The starting design was a nanobody directed against the putative esterase DR_2406.

Target sequence: MTLHPDLALPSPEDFEQLSPEALAARMNGPEGQGLPGTLGARLGIRYVSMARERVVATMPVEGNRQPAGRLHGGATLALAEELASVGSWLNLDPQRQVAVGVDLNGTHVRGVSEGHVTAEARLSYRGRSLMVWEIEMKDEKGRTTSLCRCTCNVISMGA

Starting nanobody: EVQLLESGGGEVQPGGSLRLSCAASGFTFSDNSMSWYRQAPGKQREWVSTILPFGITFYAESVKGRFTISRDNAKNTLYLQMSSLRAEDTAVYYCAKLKSIGGTRVTLGDYYWGQGTLVTVKP

In silico complex, binder last:
């Protein structure tokens, strides 16, 4: 498995020297274009902050609408899985381990018709082979729109 | 022109408290994340705490539970409430704002900095 060539995960020193928003800025690229060829780039995901136990990002409604014009619930789930996967990678040695999503669920409690959602992913469980993330989505008024959970499996890159 | 001005530093006994302030101008304060950094004599500048526009906060492990970052968007002011101070907290404290850039090479050179305020925790 080969990681995206433009993906630059923070080193231990980076976590000591740089703020969470500086780490997130590295993921977004110089013009906010994301990582070319990825679903996150197509969805317009933009990272706001990155820490080992907490990742924050936004996603626009425009370009991600379902047929009735509201933000697609599936796009919201893709955002949740993106943050859980990236958050899990921040906790691993990328030369020895990868994390893959193995369970994803979400409850959509409020529709979003314009603007963007903000996702906050929090690490709720860390074991030897599993990480569980809880992701809360909010609209621009700070109201909860979705509650999600994603479990990632930790896989050794040796065989 | 972005300007950041720290105040509130001084001398304090171990276990004491201080509140630092940073007056900000030259940008839309409420739309921007703000950070505190510190630099002890002879050491590299290190990250202390960050607050996002919507109030989400982050702390370096060495200060969790002792320091509280906050902001007053009406006054364009960033705060750092420090309590249970220790000798190792002695440093010049800097207010910082990341320049509006993305990229794989973001460094400490990509911040706007204040001139700093000295905090001394006496032995």
């Amino acid at each position: 498995m080969t990681l995206h060539p433009d993906l630059a995960l923070p080193s231990p020193e980076d976590f000591e020297q740089l703020s969470p928003e500086a780490l997130a800025a590295r993921m977004n690229g110089p013009e906010g274009q994301g990582l070319p060829g990825t679903l996150g780039a197509r969805l317009g995901i933009r990272y706001v902050s990155m820490a080992r136990e907490r990742v924050v990002a936004t996603m626009p409604v425009e370009g991600n609408r379902q047929p009735a014009g509201r933000l697609h619930g599936g796009a919201t789930l893709a955002l949740a899985e993106e943050l859980a996967s990236v958050g899990s990678w921040l906790n691993l040695d990328p030369q020895r381990q990868v994390a893959v999503g193995v369970d994803l669920n979400g409850t959509h409690v409020r529709g979003v018709s314009e603007g963007h959602v903000t996702a906050e992913a929090r690490l709720s469980y860390r074991g030897r082979s599993l990480m569980v993330w809880e992701i809360e989505m909010k609209d621009e008024k700070g109201r909860t729109t979705s509650l999600c959970r994603c479990t990632c499996n930790v896989i050794s890159m040796g065989a | 022109e972005v300007q950041l001005l720290e105040s509130g530093g001084g001398e304090v006994q171990p276990g004491g408290s201080l509140r630092l302030s940073c007056a900000a101008s030259g940008f839309t304060f409420s739309d921007n994340s703000m950070s505190w950094y510190r630099q002890a004599p002879g050491k590299q500048r290190e990250w202390v705490s960050t607050i996002l526009p919507f109030g989400i906060t982050f702390y370096a492990e060495s200060v969790k539970g002792r320091f509280t970052i906050s902001r007053d968007n009406a006054k364009n002011t960033l705060y750092l409430q420090m309590s249970s101070l220790r000798a190792e907290d002695t440093a010049v404290y800097y207010c910082a704002k990341l320049k509006s850039i993305g990229g794989t090479r973001v460094t400490l050179g990509d911040y706007y900095w204040g001139q700093g305020t000295l905090v001394t925790v006496k032995p």

Residues are numbered sequentially along each chain, not by an antibody scheme. All structures and binding effects described here were computed, not measured.

The nanobody used both its framework and its binding loops, the CDRs. Framework residues Y37, Q44 and W47 lay along target residues Q17 to P20. CDR1 and CDR3 met the target helix carrying E21, A22, A25 and R26. In CDR2, L52, I56 and F58 rested on target strands bearing V48, S49, A51, R54, V56 and E120. This design was the first reference, the best design so far, from which a variant was made and against which it was judged.

## Variant 1: V106Y+T107L

With V106Y+T107L, the complex was predicted to be far less stable. Binder V106 had packed against target A22 and R26, while T107 only grazed target L18. The variant could not be placed reliably. A tyrosine may be too bulky beside the helix, but neither replacement was tested alone.

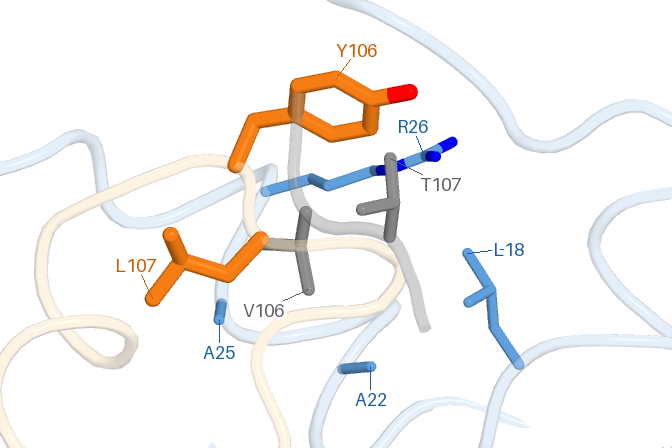
V106Y+T107L overlaid on the earlier pose, with old side chains in gray, new ones in orange, and target L18, A22, A25 and R26 in blue. These views use one predicted model apiece and draw its polar contacts as dashes; some don't hold up in repeat predictions, and the text doesn't count them.

## Variant 2: G102S+G109S

G102S+G109S favored complex formation in the prediction, and this variant became the reference. Binder position 102 only brushed the target before and after, and 109 had no lasting contact. Elsewhere, binder K64 gained a salt bridge to target E53 and Y111 packed against target S19, while V106 lost its backbone hydrogen bond to target R26. Serine is less flexible than glycine and may have steadied CDR3, though the serines' own contacts did not explain the gain.

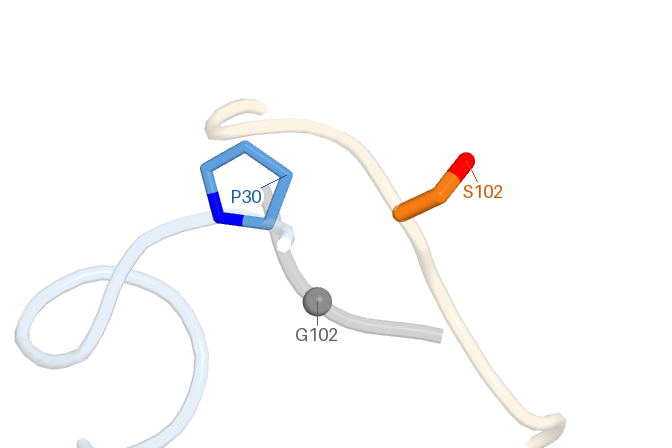
G102S near target P30, with the old binder overlaid on the new pose.

## Variant 3: F58V+L98N+L108I

Introducing F58V+L98N+L108I greatly decreased predicted affinity, leaving no dependable binding geometry. Binder F58 had lain against target P20, S49, A51 and R54, and L98 against target E21 and A22, whereas L108 was peripheral. Shrinking one hydrophobic side chain and making another polar could each have cost packing.

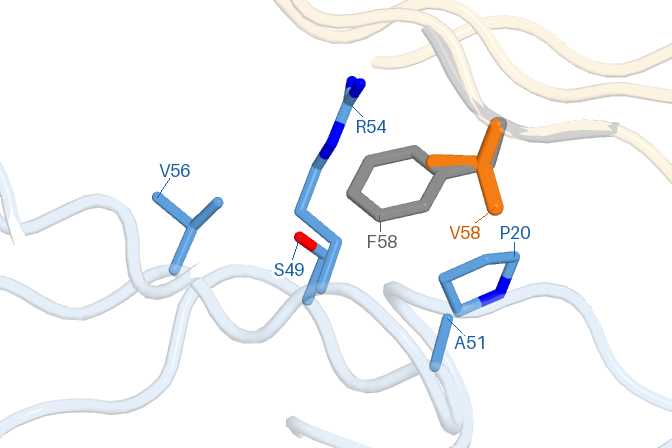
F58V overlaid on the earlier pose, among target P20, S49, A51 and R54.

## Variant 4: F58L+I101P+S102G

Between the reference and F58L+I101P+S102G, neither was clearly the better predicted binder, so the reference stayed. Of the ring's packing partners, binder L58 kept only target P20. In CDR3, P101 traded packing against target A25 for a backbone hydrogen bond to target N28, and G103 gained backbone bonds to target A25 and G29. These gains may have offset the lost ring.

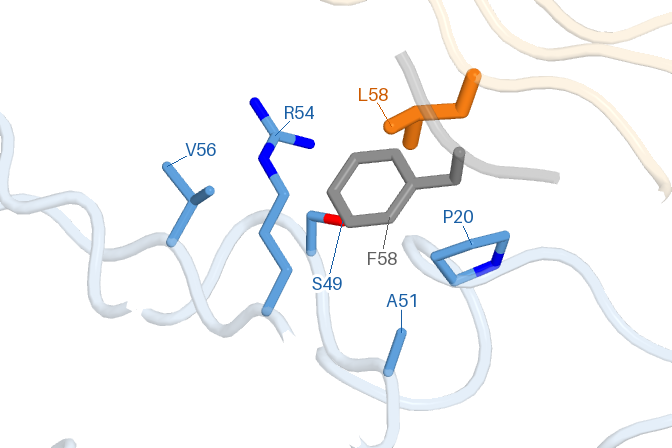
F58L among target P20, S49, A51 and R54.

## Variant 5: S33F

Computed binding strength for S33F was far lower than for the reference. The small binder serine had fitted against target E21. No convincing complex emerged with phenylalanine, suggesting that a large nonpolar ring suited neither the space nor the neighboring charge.

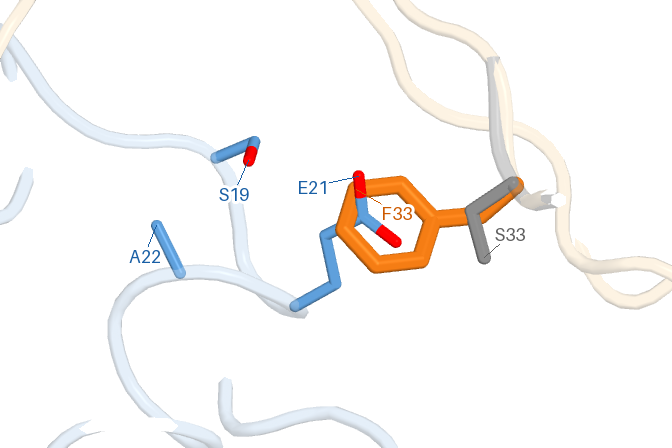
S33F overlaid on the earlier pose, beside target S19, E21 and A22.

## Variant 6: F58Y

Once the binder acquired F58Y, the modelled complex was more stable, and the replacement was carried forward. Tyrosine preserved the packing against target P20, S49, A51 and R54 and added a hydrogen bond to S49. A hydroxyl on the existing ring apparently suited this partly polar patch, even though binder K64 lost its salt bridge.

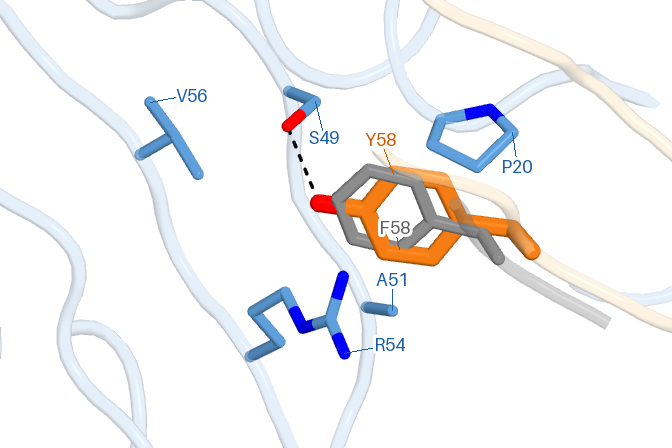
F58Y among target P20, S49, A51 and R54.

## Variant 7: Y58E+G103A+L108P

Y58E+G103A+L108P was predicted to strongly disfavor complex formation. Binder E58 formed a salt bridge with target R54 but gave up target S49 and A51. Both altered CDR3 positions lost their faint contacts, and binder Y111 lost its bond to the backbone of target S19. The charge pair seemingly could not repay these combined losses.

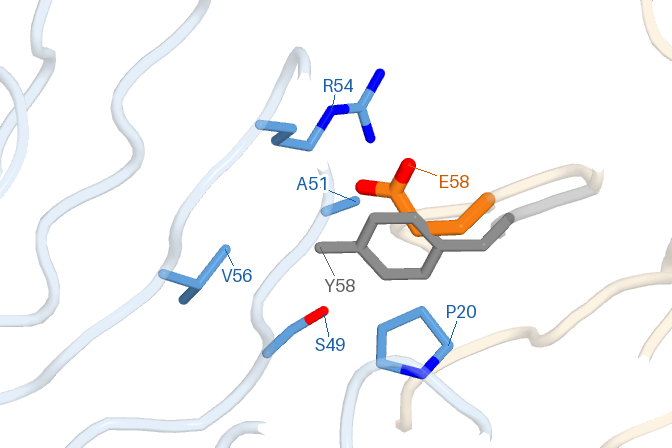
Y58E among target P20, S49, A51 and R54.

## Variant 8: N32S+S35N+L52N

Introducing N32S+S35N+L52N increased predicted affinity and gave a new reference. Binder S35 had only skimmed the target in the preceding reference, whereas the longer N35 hydrogen-bonded to target E21. Binder L52 had packed against target S49, while N52 hydrogen-bonded to it and packed against target V48. Position 32 made no steady contact either way. Nearby, binder F54 gained packing against target T58 and T118, and I56 against target V56. Better polar pairing plausibly helped, but no single replacement could be credited.

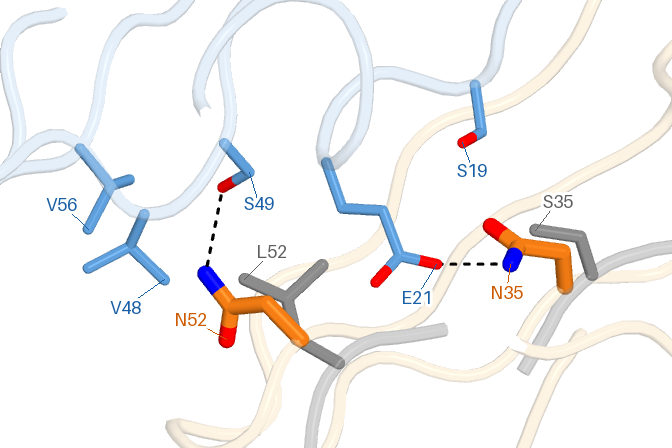
S35N+L52N with target S19, E21, V48, S49 and V56.

## Variant 9: S33R+N35S+F54T

Of the reference and S33R+N35S+F54T, the better predicted binder was the reference by far. The variant, which had no reliable placement, lacked both the asparagine that bonded to target E21 and the ring that covered target V48, T58 and T118. Arginine could in principle pair with E21, but may have been too large for binder position 33.

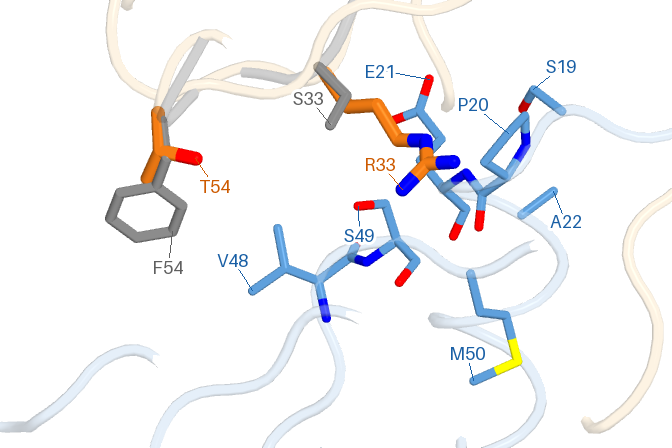
S33R+F54T overlaid on the earlier pose, near target P20, E21, V48 and S49.

## Variant 10: I56K

Modelled binding for I56K was much weaker than for the reference, and its geometry was uncertain. Binder I56 had packed against target R54, V56 and E120. Although target E120 offered an opposite charge, lysine probably sacrificed branched hydrophobic packing and brought a positive charge close to target R54.

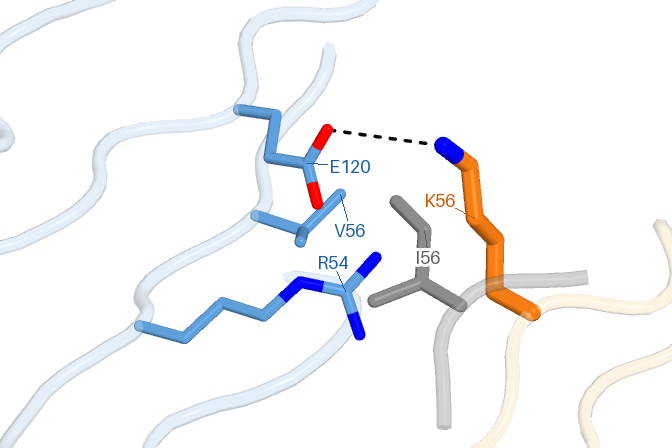
I56K beside target R54, V56 and E120.

## Variant 11: Y58N+G103I

With Y58N+G103I, the complex was expected to be far less stable and could not be modelled with confidence. In the reference, binder Y58 also packed against target M50 and bonded to both the side chain and backbone of target S49, while G103 merely grazed target P30. Losing tyrosine was the likelier cause, although isoleucine could also have disturbed CDR3.

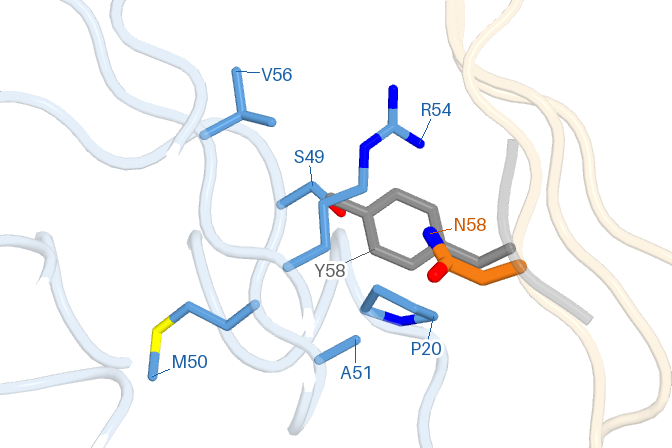
Y58N among target P20, S49, M50, A51 and R54.

## Variant 12: Y58M

Y58M strongly disfavored complex formation in the calculation, which gave no trustworthy arrangement. Methionine is hydrophobic, but its flexible chain presumably replaced neither the flat ring nor its hydrogen bonds to target S49.

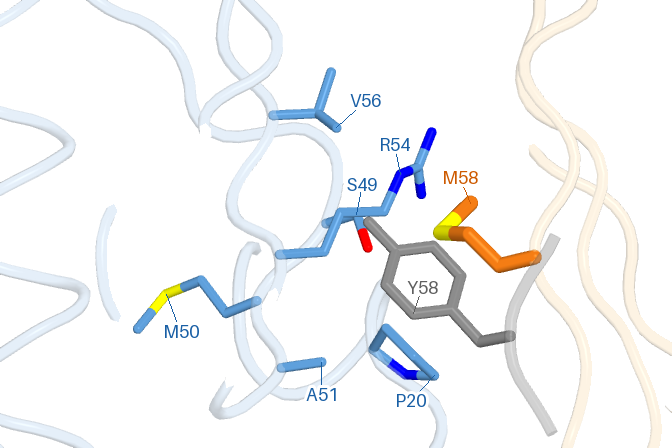
Y58M among target P20, S49, M50, A51 and R54.

## Variant 13: N35Q

Introducing N35Q sharply decreased predicted affinity and left the binder's placement unresolved. Glutamine carries the same amide with which binder N35 bonded to target E21, but one methylene farther out. The site therefore seemed intolerant of extra length.

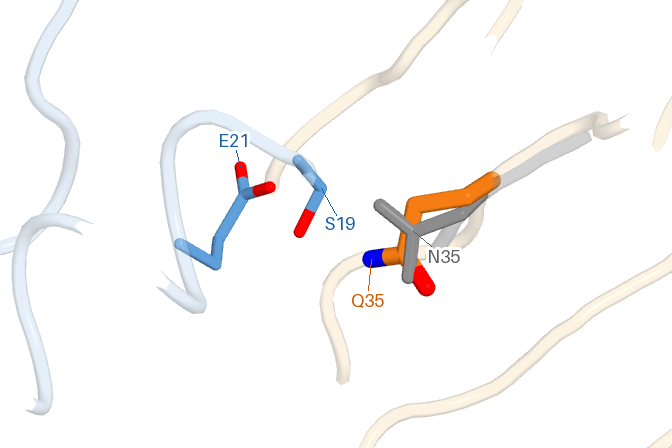
N35Q beside target S19 and E21.

## Variant 14: F54I

Between the reference and F54I, the better predicted binder was the reference. Binder F54 had spanned target V48, T58 and T118, whereas isoleucine scarcely reached T118. Binder Y58 also lost its contacts with target M50 and the S49 backbone, so the ring at 54 may have helped seat CDR2.

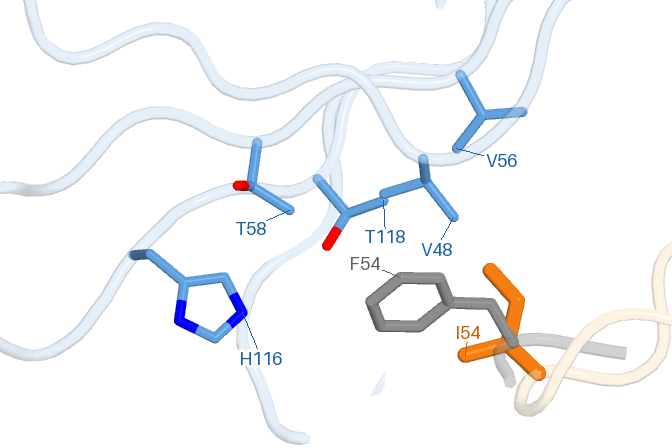
F54I near target V48, T58 and T118.

## Variant 15: F54N+Y58D

Predicted binding strength for F54N+Y58D fell far below that of the reference. Binder N54 made no lasting contact. D58 kept target P20 and one hydrogen bond to S49 and formed a salt bridge with target R54, but lost M50, A51 and the S49 backbone. Two short polar side chains apparently could not cover the strands as the rings had.

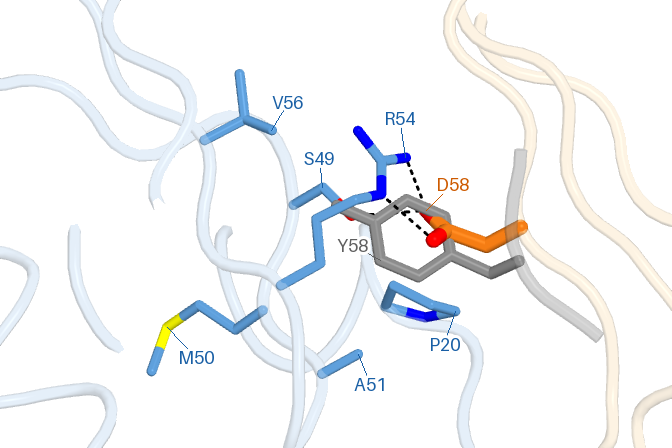
Y58D among target P20, S49, M50, A51 and R54.

## Variant 16: Y58D

With Y58D alone, the computed complex was far less stable. Aspartate made the same contacts as in the previous variant, and binder N52 lost its hold on target V48 and S49. Replacing tyrosine was thus sufficient for a large loss, despite the salt bridge.

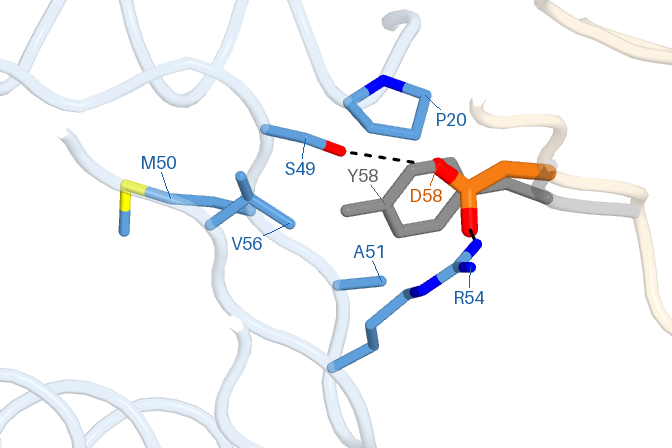
Y58D with target P20, S49, M50, A51, R54 and V56.

## Variant 17: Y58L

Y58L was predicted to strongly disfavor complex formation, and no well-defined complex resulted. Leucine offered neither a ring nor a hydroxyl for target S49. It had been tolerated in variant 4, but there it replaced phenylalanine in an earlier design, alongside CDR3 changes that may have compensated.

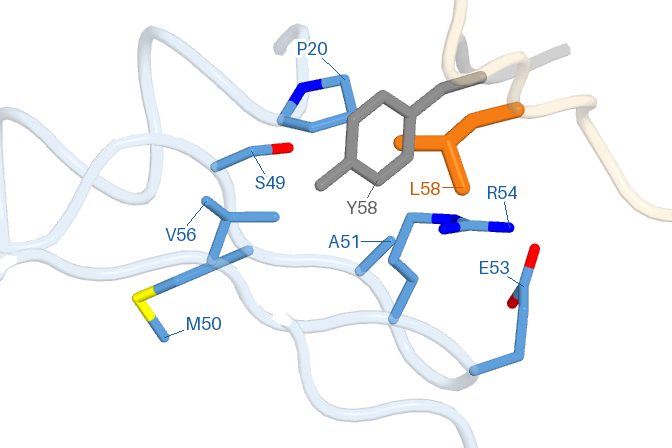
Y58L among target P20, S49, M50, A51 and R54.

## The final design and the target's preferences

The best design was variant 8, which combined G102S+G109S, F58Y and N32S+S35N+L52N. It was predicted to bind far better than the start, with a confidently modelled interface.

Final nanobody: EVQLLESGGGEVQPGGSLRLSCAASGFTFSDSSMNWYRQAPGKQREWVSTINPFGITYYAESVKGRFTISRDNAKNTLYLQMSSLRAEDTAVYYCAKLKSISGTRVTLSDYYWGQGTLVTVKP

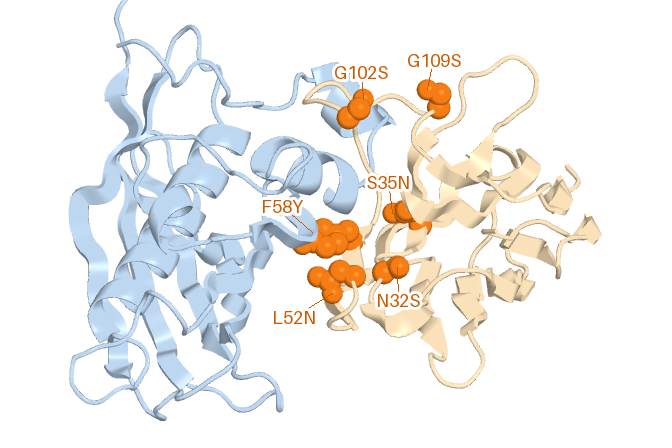
The final complex, with the target in pale blue, the binder in pale orange and side chains that differ from the start as orange spheres.

The predictions favored a CDR2 that covered the target's strands while satisfying target S49. This meant tyrosine at binder position 58, phenylalanine at 54 and isoleucine at 56, with asparagine at 52 supported only as part of a group. Facing target E21, they favored a small residue at binder position 33 and a short polar one, such as asparagine, at 35. Binder Y37, Q44, W47, T50 and Y111 held target Q17 to P20 but were never varied. Binder L98, I101 and V106 supplied aliphatic packing around the target helix and were changed only in combinations.

The predictions argued against bulk at binder position 33, extra length at 35, lysine at 56 and loss of the ring at 54 or 58. In particular, a salt bridge to target R54 was no substitute for a tyrosine that both packed and hydrogen-bonded.